# Nanobody designs against UPF0102 protein DDY13_06265 from Cytophagales

Target: MRNNTQLGQEGEKIAMDYLIREGYEILHQNYRHKRSEIDLIAKKKGVVVFVEVKMRSSVNFGQPEEAVDEKKEEQIMMGAEAYIEQENWSGPLRFDILSIVKNKSRVEEIRHFVDAFG

Starting nanobody, numbered sequentially like the target: QVQLQESGGGLVQAGGSLRLSCTASGRVANILAMGWFRQAPGKDREFVAAIGWYLGDTDNAGSVKGRFTISRDNAKNTVYLQMNSLKPEDTAVYYCAASNNSSSTSESDYDYWGQGTQVTVSS

All structures and effects on binding described here are computed, and none has been checked by experiment.

1. The first design makes the nanobody substitutions D59->Y + S103->W. D59, in CDR2, has no steady contact with the target, while S103, in CDR3, hydrogen-bonds to target R106, including through a backbone group. The pair is predicted to diminish binding sharply, and the model finds no reliable bound arrangement. Tryptophan may be too large for a polar site that serine serves well, though Y59 could share the blame. The starting design remains the running best.

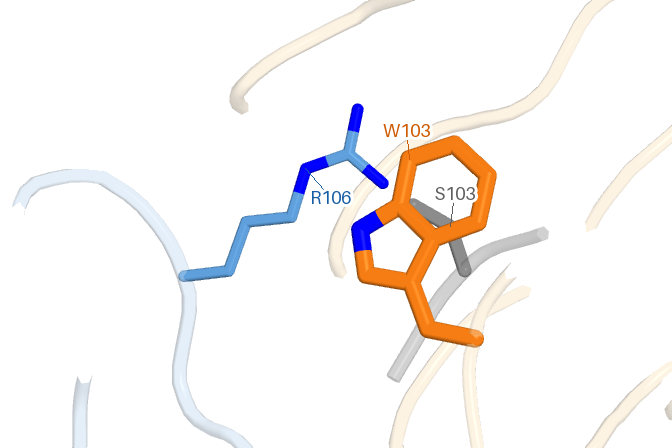
S103->W is overlaid on the earlier pose beside target R106, with the old side chain gray, the new one orange and the target blue. Only one of the repeated predictions is pictured each time, with dashes for its possible hydrogen bonds; the discussion ignores those that don't recur across predictions.

2. V28->T + A29->S adds two hydroxyl groups to CDR1. V28 rests against target R21 and makes a backbone hydrogen bond with it, and A29 nestles against the helical target residues Y18, R21 and E22. A large loss of binding is predicted, with no dependable placement of the nanobody. Burying a hydroxyl without a partner is costly and might explain this, but the two substitutions cannot be separated here. Neither is kept.

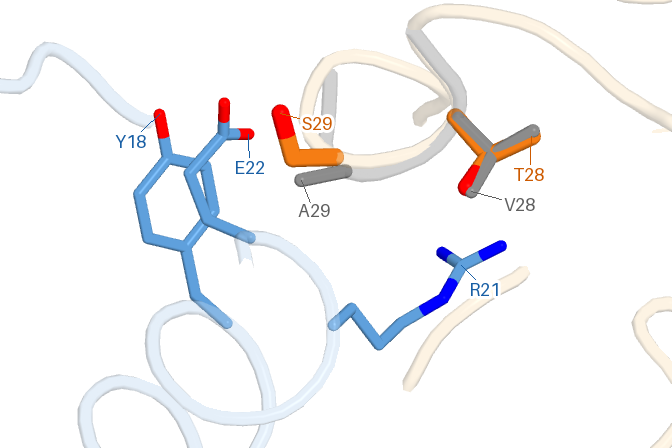
V28->T + A29->S is laid onto the earlier pose near target Y18, R21 and E22.

3. Next comes Y54->F + L55->I + N101->G. In CDR2, Y54 lies against target I14, D17, Y18, R21 and I110, and L55 against target I14, K102, R106 and V107. N101, in CDR3, has no lasting partner. Conservative as the CDR2 changes look, the design is predicted to diminish binding greatly and has no trustworthy pose. The fit may depend on the tyrosine hydroxyl or on leucine's shape, or glycine may loosen CDR3. The starting design stands.

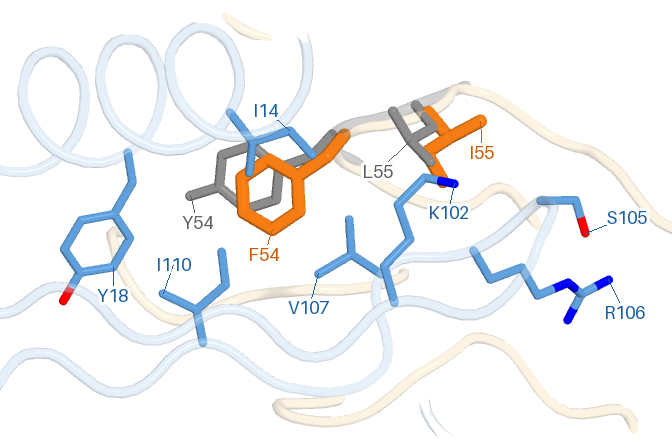
Y54->F + L55->I is shown on the earlier pose among target I14, Y18, R106, V107 and I110.

4. D57->E + N100->L + S103->N alters both sides of the grip on target R106. D57, in CDR2, lies against that arginine and forms a salt bridge with it, S103 hydrogen-bonds to it, and N100, in CDR3, makes no steady contact. This combination is predicted to boost binding and becomes the running best. E57 stays against R106 without the salt bridge, N103 both touches and hydrogen-bonds to it, and L100 has no steady partner. Nanobody S102 loses its hydrogen bond to target E108. The longer polar side chains may cradle the arginine better, though the contacts do not clearly account for the gain.

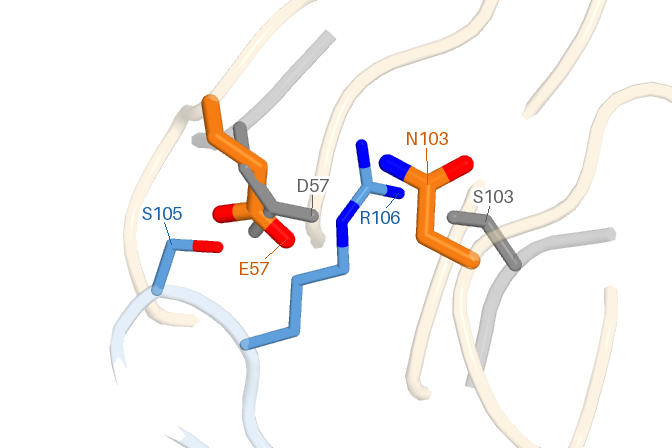
D57->E + S103->N is shown beside target S105 and R106.

5. Y54->H + L55->H puts histidine at both of these CDR2 positions. In the running best, Y54 covers target I14, D17, Y18 and I110, while L55 meets target I14, K102, R106 and V107. Predicted binding diminishes steeply, and no convincing complex emerges. Polar imidazole rings are probably poor replacements on a patch rich in isoleucine and valine. Design 4 remains the running best.

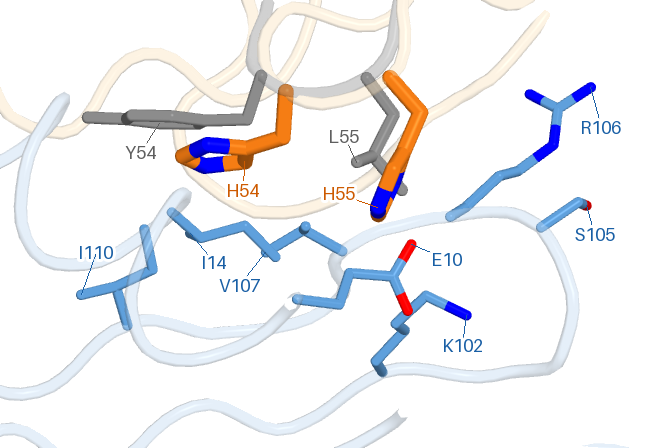
Y54->H + L55->H is overlaid on the earlier pose near target I14, K102, V107 and I110.

6. In Y54->N + D59->S + N103->Y, the ring that covers target I14, D17, Y18 and I110 gives way to a small amide. D59 only grazes target R106, whereas N103 rests on it and hydrogen-bonds to it. The set is predicted to diminish binding severely and is dropped. No reliable pose is available to inspect, but asparagine would likely leave much of the surface under Y54 uncovered. The other substitutions may contribute.

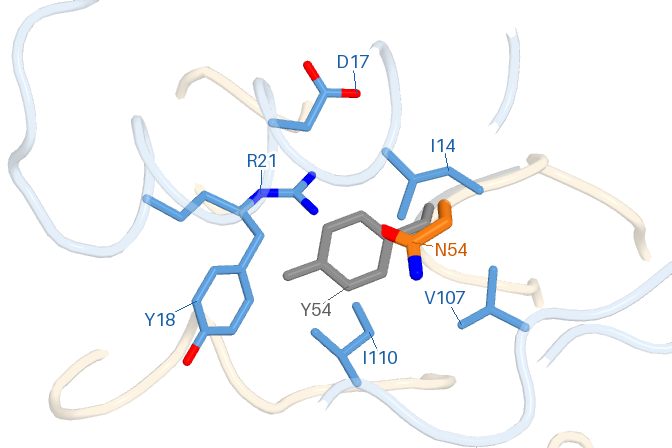
Y54->N is placed on the earlier pose among target I14, D17, Y18, R21 and I110.

7. A29->K + Y54->F + L55->Y changes CDR1 and CDR2 together. A29 sits against target Y18, R21 and E22, and Y54 and L55 share the patch around target I14, reaching I110 and V107 respectively. The prediction is for greatly diminished binding, with the nanobody's position left uncertain. Lysine could in principle pair with E22, but it brings bulk and a positive charge close to R21, and tyrosine may overfill the leucine site. Design 4 is retained.

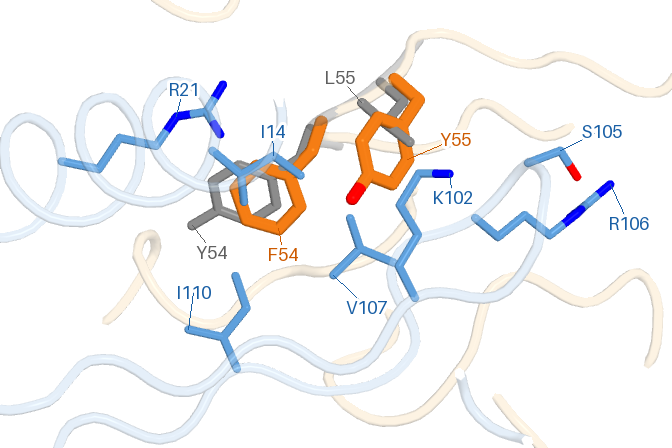
Y54->F + L55->Y is laid onto the earlier pose near target I14, R21, R106, V107 and I110.

8. A29->L + N30->S + N103->P replaces the alanine against target Y18, R21 and E22, its CDR1 neighbor that just brushes Y18, and the asparagine bonded to target R106. These substitutions are predicted to diminish binding heavily, and the model settles on no pose. Leucine may crowd the target helix, while proline removes the side-chain amide and restricts the CDR3 backbone. The running best is unchanged.

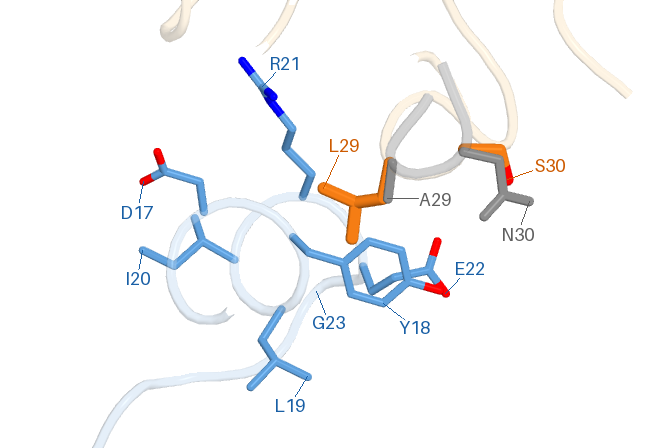
A29->L + N30->S is overlaid on the earlier pose beside target Y18, R21 and E22.

9. A29->G + N101->R + S104->A removes the methyl group that meets target Y18, R21 and E22. In CDR3, N101 has only a glancing contact with target E108, and S104 has no steady one. The design is predicted to boost binding and takes over as the running best. G29 makes a backbone hydrogen bond to target E22, while R101 and A104 have no regular partners. Elsewhere, nanobody W53 gains a backbone hydrogen bond to target R21, and S102 regains its bond to target E108. Glycine plausibly lets CDR1 settle closer to the helix, although the CDR3 substitutions could also help.

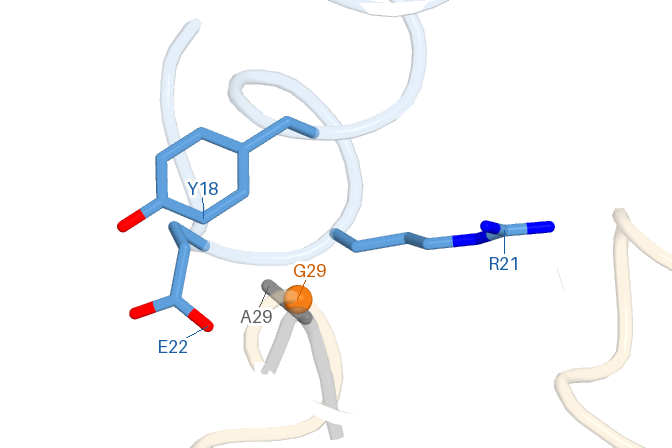
A29->G is shown next to target Y18, R21 and E22.

10. R27->S + W53->F + Y54->L shrinks three contacting side chains. R27, in CDR1, forms a salt bridge with target E22, and W53, in CDR2, leans on target R21 and shares a backbone hydrogen bond with it. Y54 now spans target I14, D17, Y18, R21, V107 and I110. Binding is predicted to diminish drastically, with no credible docking. Giving up a charge pair along with broad aromatic coverage is a likely cause. Design 9 stays in place.

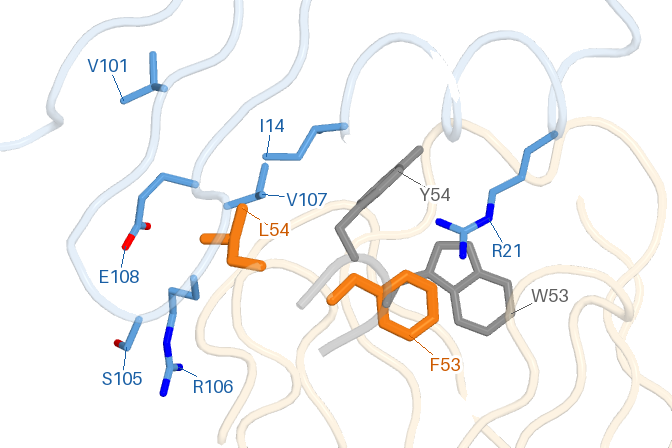
W53->F + Y54->L is placed on the earlier pose near target I14, R21 and V107.

11. G29->P + Y54->R + L55->W acts on the glycine bonded to target E22 and the CDR2 pair covering target I14, V107 and their neighbors. The model predicts strongly diminished binding and cannot place the nanobody reliably. Each substitution has a plausible cost: proline lacks a backbone NH to donate, arginine brings positive charge near target R21, and tryptophan needs far more room than leucine. None is carried forward.

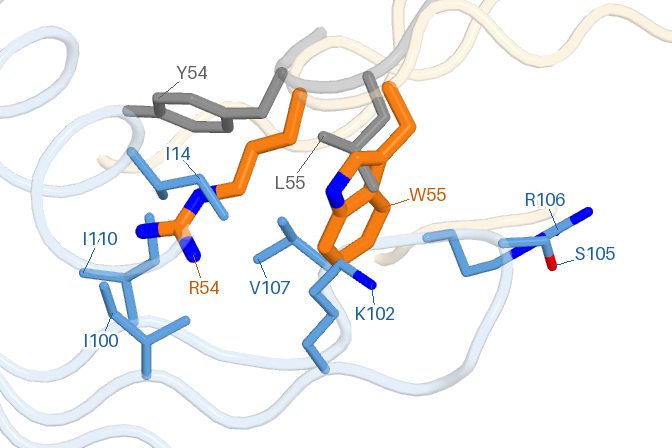
Y54->R + L55->W is overlaid on the earlier pose among target I14, K102, R106, V107 and I110.

12. V28->T + A33->T + M34->V stays within CDR1. V28 lies against target R21 and makes a backbone hydrogen bond to target E22, while A33 and M34 have no steady target contact. A boost in binding is predicted, making this the running best. T28 only skims R21 and E22, and neither T33 nor V34 gains a partner, so the contacts do not explain the improvement. An effect on loop shape is possible. Threonine at 28 is tolerated here, which casts more suspicion on S29 in design 2, although the background differs.

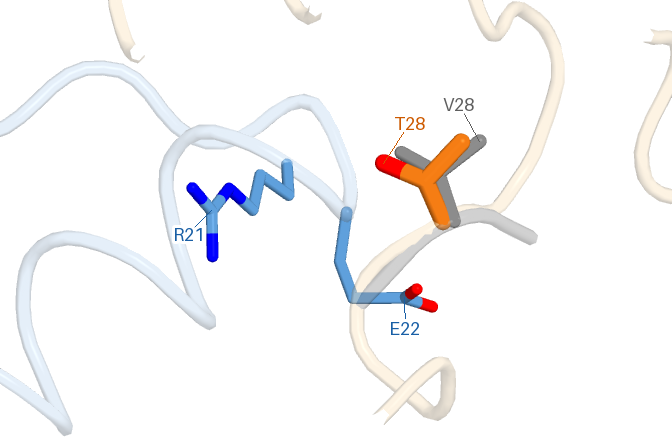
V28->T is shown beside target R21 and E22.

13. W53->E + E107->A adds an acid to CDR2 and removes one from CDR3. W53 rests on target R21 and has a backbone hydrogen bond with it, and nanobody E107 makes no steady contact. The pair is predicted to boost binding and becomes the running best. E53 keeps the backbone bond without the ring's packing, A107 remains without a partner, and framework residue N74 gains a hydrogen bond to target D17. A negative charge may suit the surroundings of R21, though no salt bridge appears and the share due to A107 is unknown.

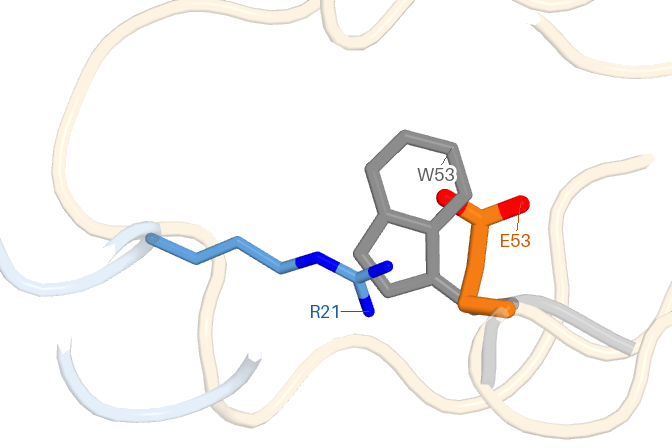
W53->E is shown next to target R21.

14. G29->F + E53->W + E57->D adds a ring at position 29 and restores two starting residues. G29 and E53 make backbone hydrogen bonds to target E22 and R21 respectively, and E57 lies along target R106. This design is predicted to diminish binding substantially, and its pose is unresolved. Since W53 and D57 both appear in earlier well-defined complexes, phenylalanine crowding the helix is the leading suspect. Design 13 remains the running best.

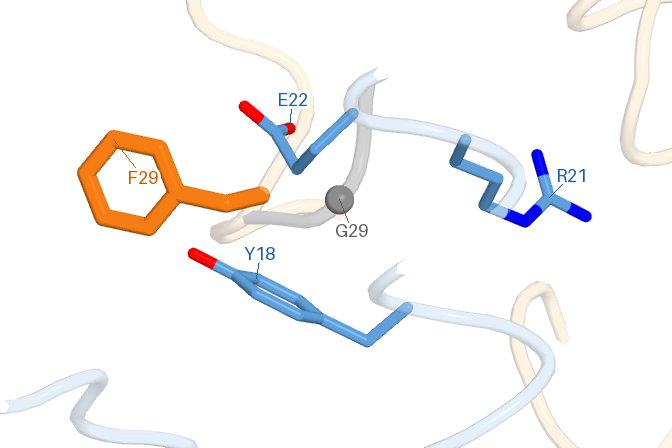
G29->F is shown near target Y18, R21 and E22.

15. G29->D + S102->T changes the glycine bonded to target E22 and the CDR3 serine that touches target R106 and E108 and hydrogen-bonds to E108. Predicted binding is much diminished, with no dependable bound geometry. Aspartate would put a negative charge beside E22, and threonine's extra methyl could disturb the fit at E108. Both substitutions are discarded.

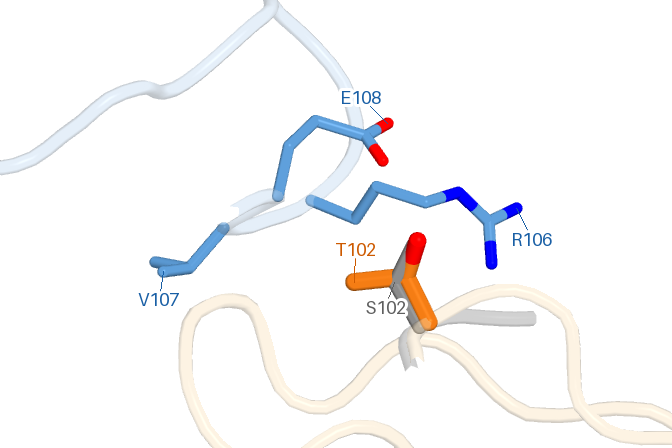
S102->T is laid onto the earlier pose beside target R106, V107 and E108.

16. G29->H + N30->R enlarges adjacent CDR1 residues. G29 has its backbone bond to target E22, and N30 lightly touches target Y18, E22 and I110. The substitutions are predicted to diminish binding markedly. H29 presses against Y18, R21 and E22 but lacks glycine's hydrogen bond, and R30 only grazes Y18. Nanobody T28 loses a backbone-to-backbone bond with target R21, and Y54 loses contact with target V107. Nanobody R27 also leaves the vicinity of the like-charged target K44, but any relief is evidently too small. The added bulk seems to shift the nanobody from its seat, and design 13 is kept.

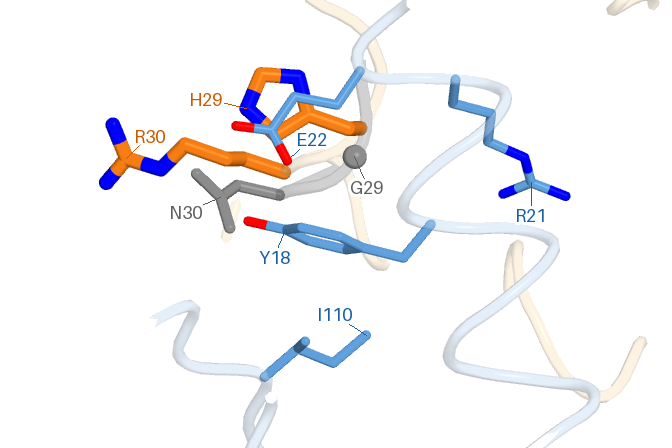
G29->H + N30->R is shown among target Y18, R21, E22 and I110.

17. G26->W + G29->T + N103->Y replaces both of these CDR1 glycines and a CDR3 asparagine. G26 just reaches target R21, G29 bonds to target E22, and N103 rests on target R106. Here the model predicts a steep drop in binding. W26 skims R21 and E22, T29 scarcely meets E22, and Y103 still lies on R106. Nanobody T28 trades its backbone bond with R21 for one with E22, and N30 bonds to the backbone of target I110. N74 loses its bond to target D17, and R27 moves away from target K44. CDR1 appears to be displaced into a less favorable fit, so the running best is unchanged.

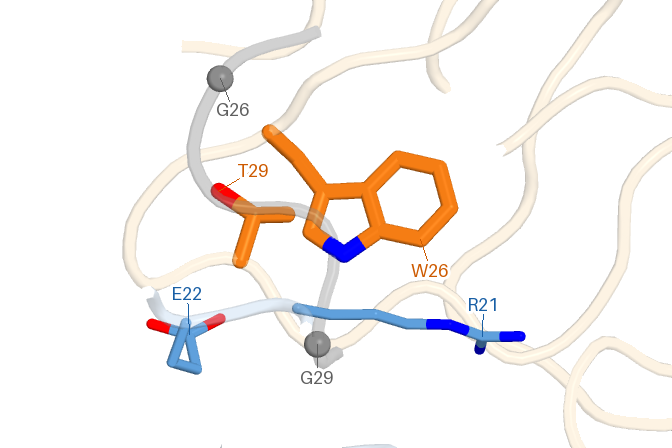
G26->W + G29->T is shown near target R21 and E22, with the old binder laid onto the new pose.

18. G29->R + N30->D introduces opposite charges in place of the glycine bonded to target E22 and the asparagine that brushes target Y18, E22 and I110. The pair is predicted to diminish binding sharply and yields no reliable complex. Arginine may lack the room to exploit E22, and aspartate could be repelled by it. Neither is retained.

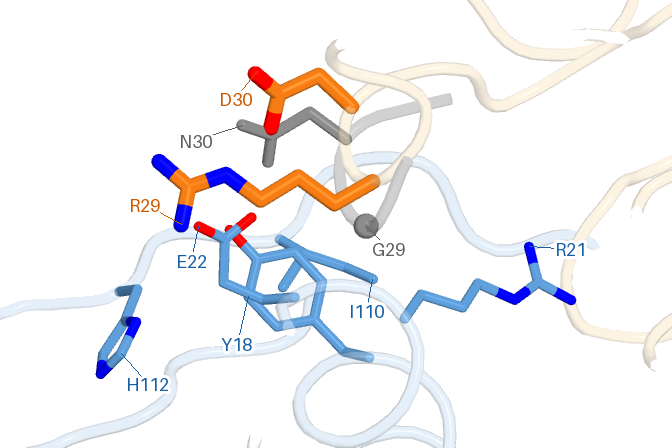
G29->R + N30->D is shown near target Y18, R21, E22, I110 and H112.

The best design overall is design 13, which accumulates the substitutions of designs 4, 9, 12 and 13. It has a confidently modeled interface and is predicted to bind far better than the starting nanobody.

Final nanobody: QVQLQESGGGLVQAGGSLRLSCTASGRTGNILTVGWFRQAPGKDREFVAAIGEYLGETDNAGSVKGRFTISRDNAKNTVYLQMNSLKPEDTAVYYCAASLRSNATSASDYDYWGQGTQVTVSS

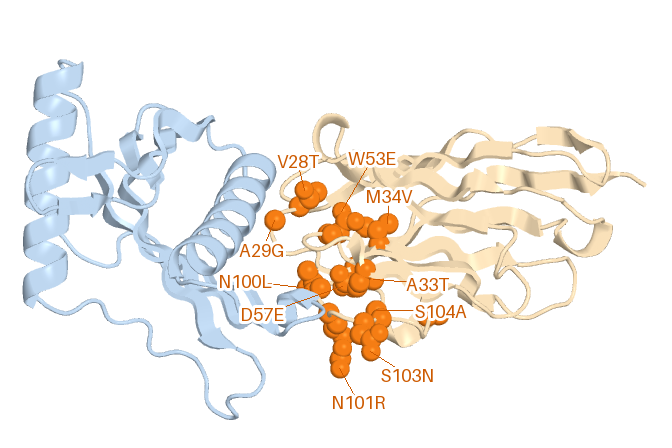
The whole final complex is shown with the target pale blue, the nanobody pale orange and the side chains that differ from the start as orange spheres.

The predictions favor a binder that covers the hydrophobic patch around target I14, Y18, V107 and I110 with tyrosine at nanobody position 54 and leucine at 55. Every design that changes Y54 fares far worse, even with phenylalanine, although neither residue is ever replaced alone.

Along the target helix, the predictions favor close backbone contact over bulk. Nanobody G29 bonds to target E22, T28 and E53 make backbone bonds with target R21, R27 pairs with E22, and framework N74 hydrogen-bonds to target D17 and R21. On the strands, they favor modest polar side chains, with E57 and N103 against target R106 and S102 bonded to target E108.

The main things to avoid are anything larger than alanine at position 29, reshaping the Y54 and L55 pair, and probably rings at 103. These preferences are inferred from grouped substitutions, and the favored design still leaves two like-charge pairs unresolved: nanobody R27 near target K44, and nanobody R72 near target R21.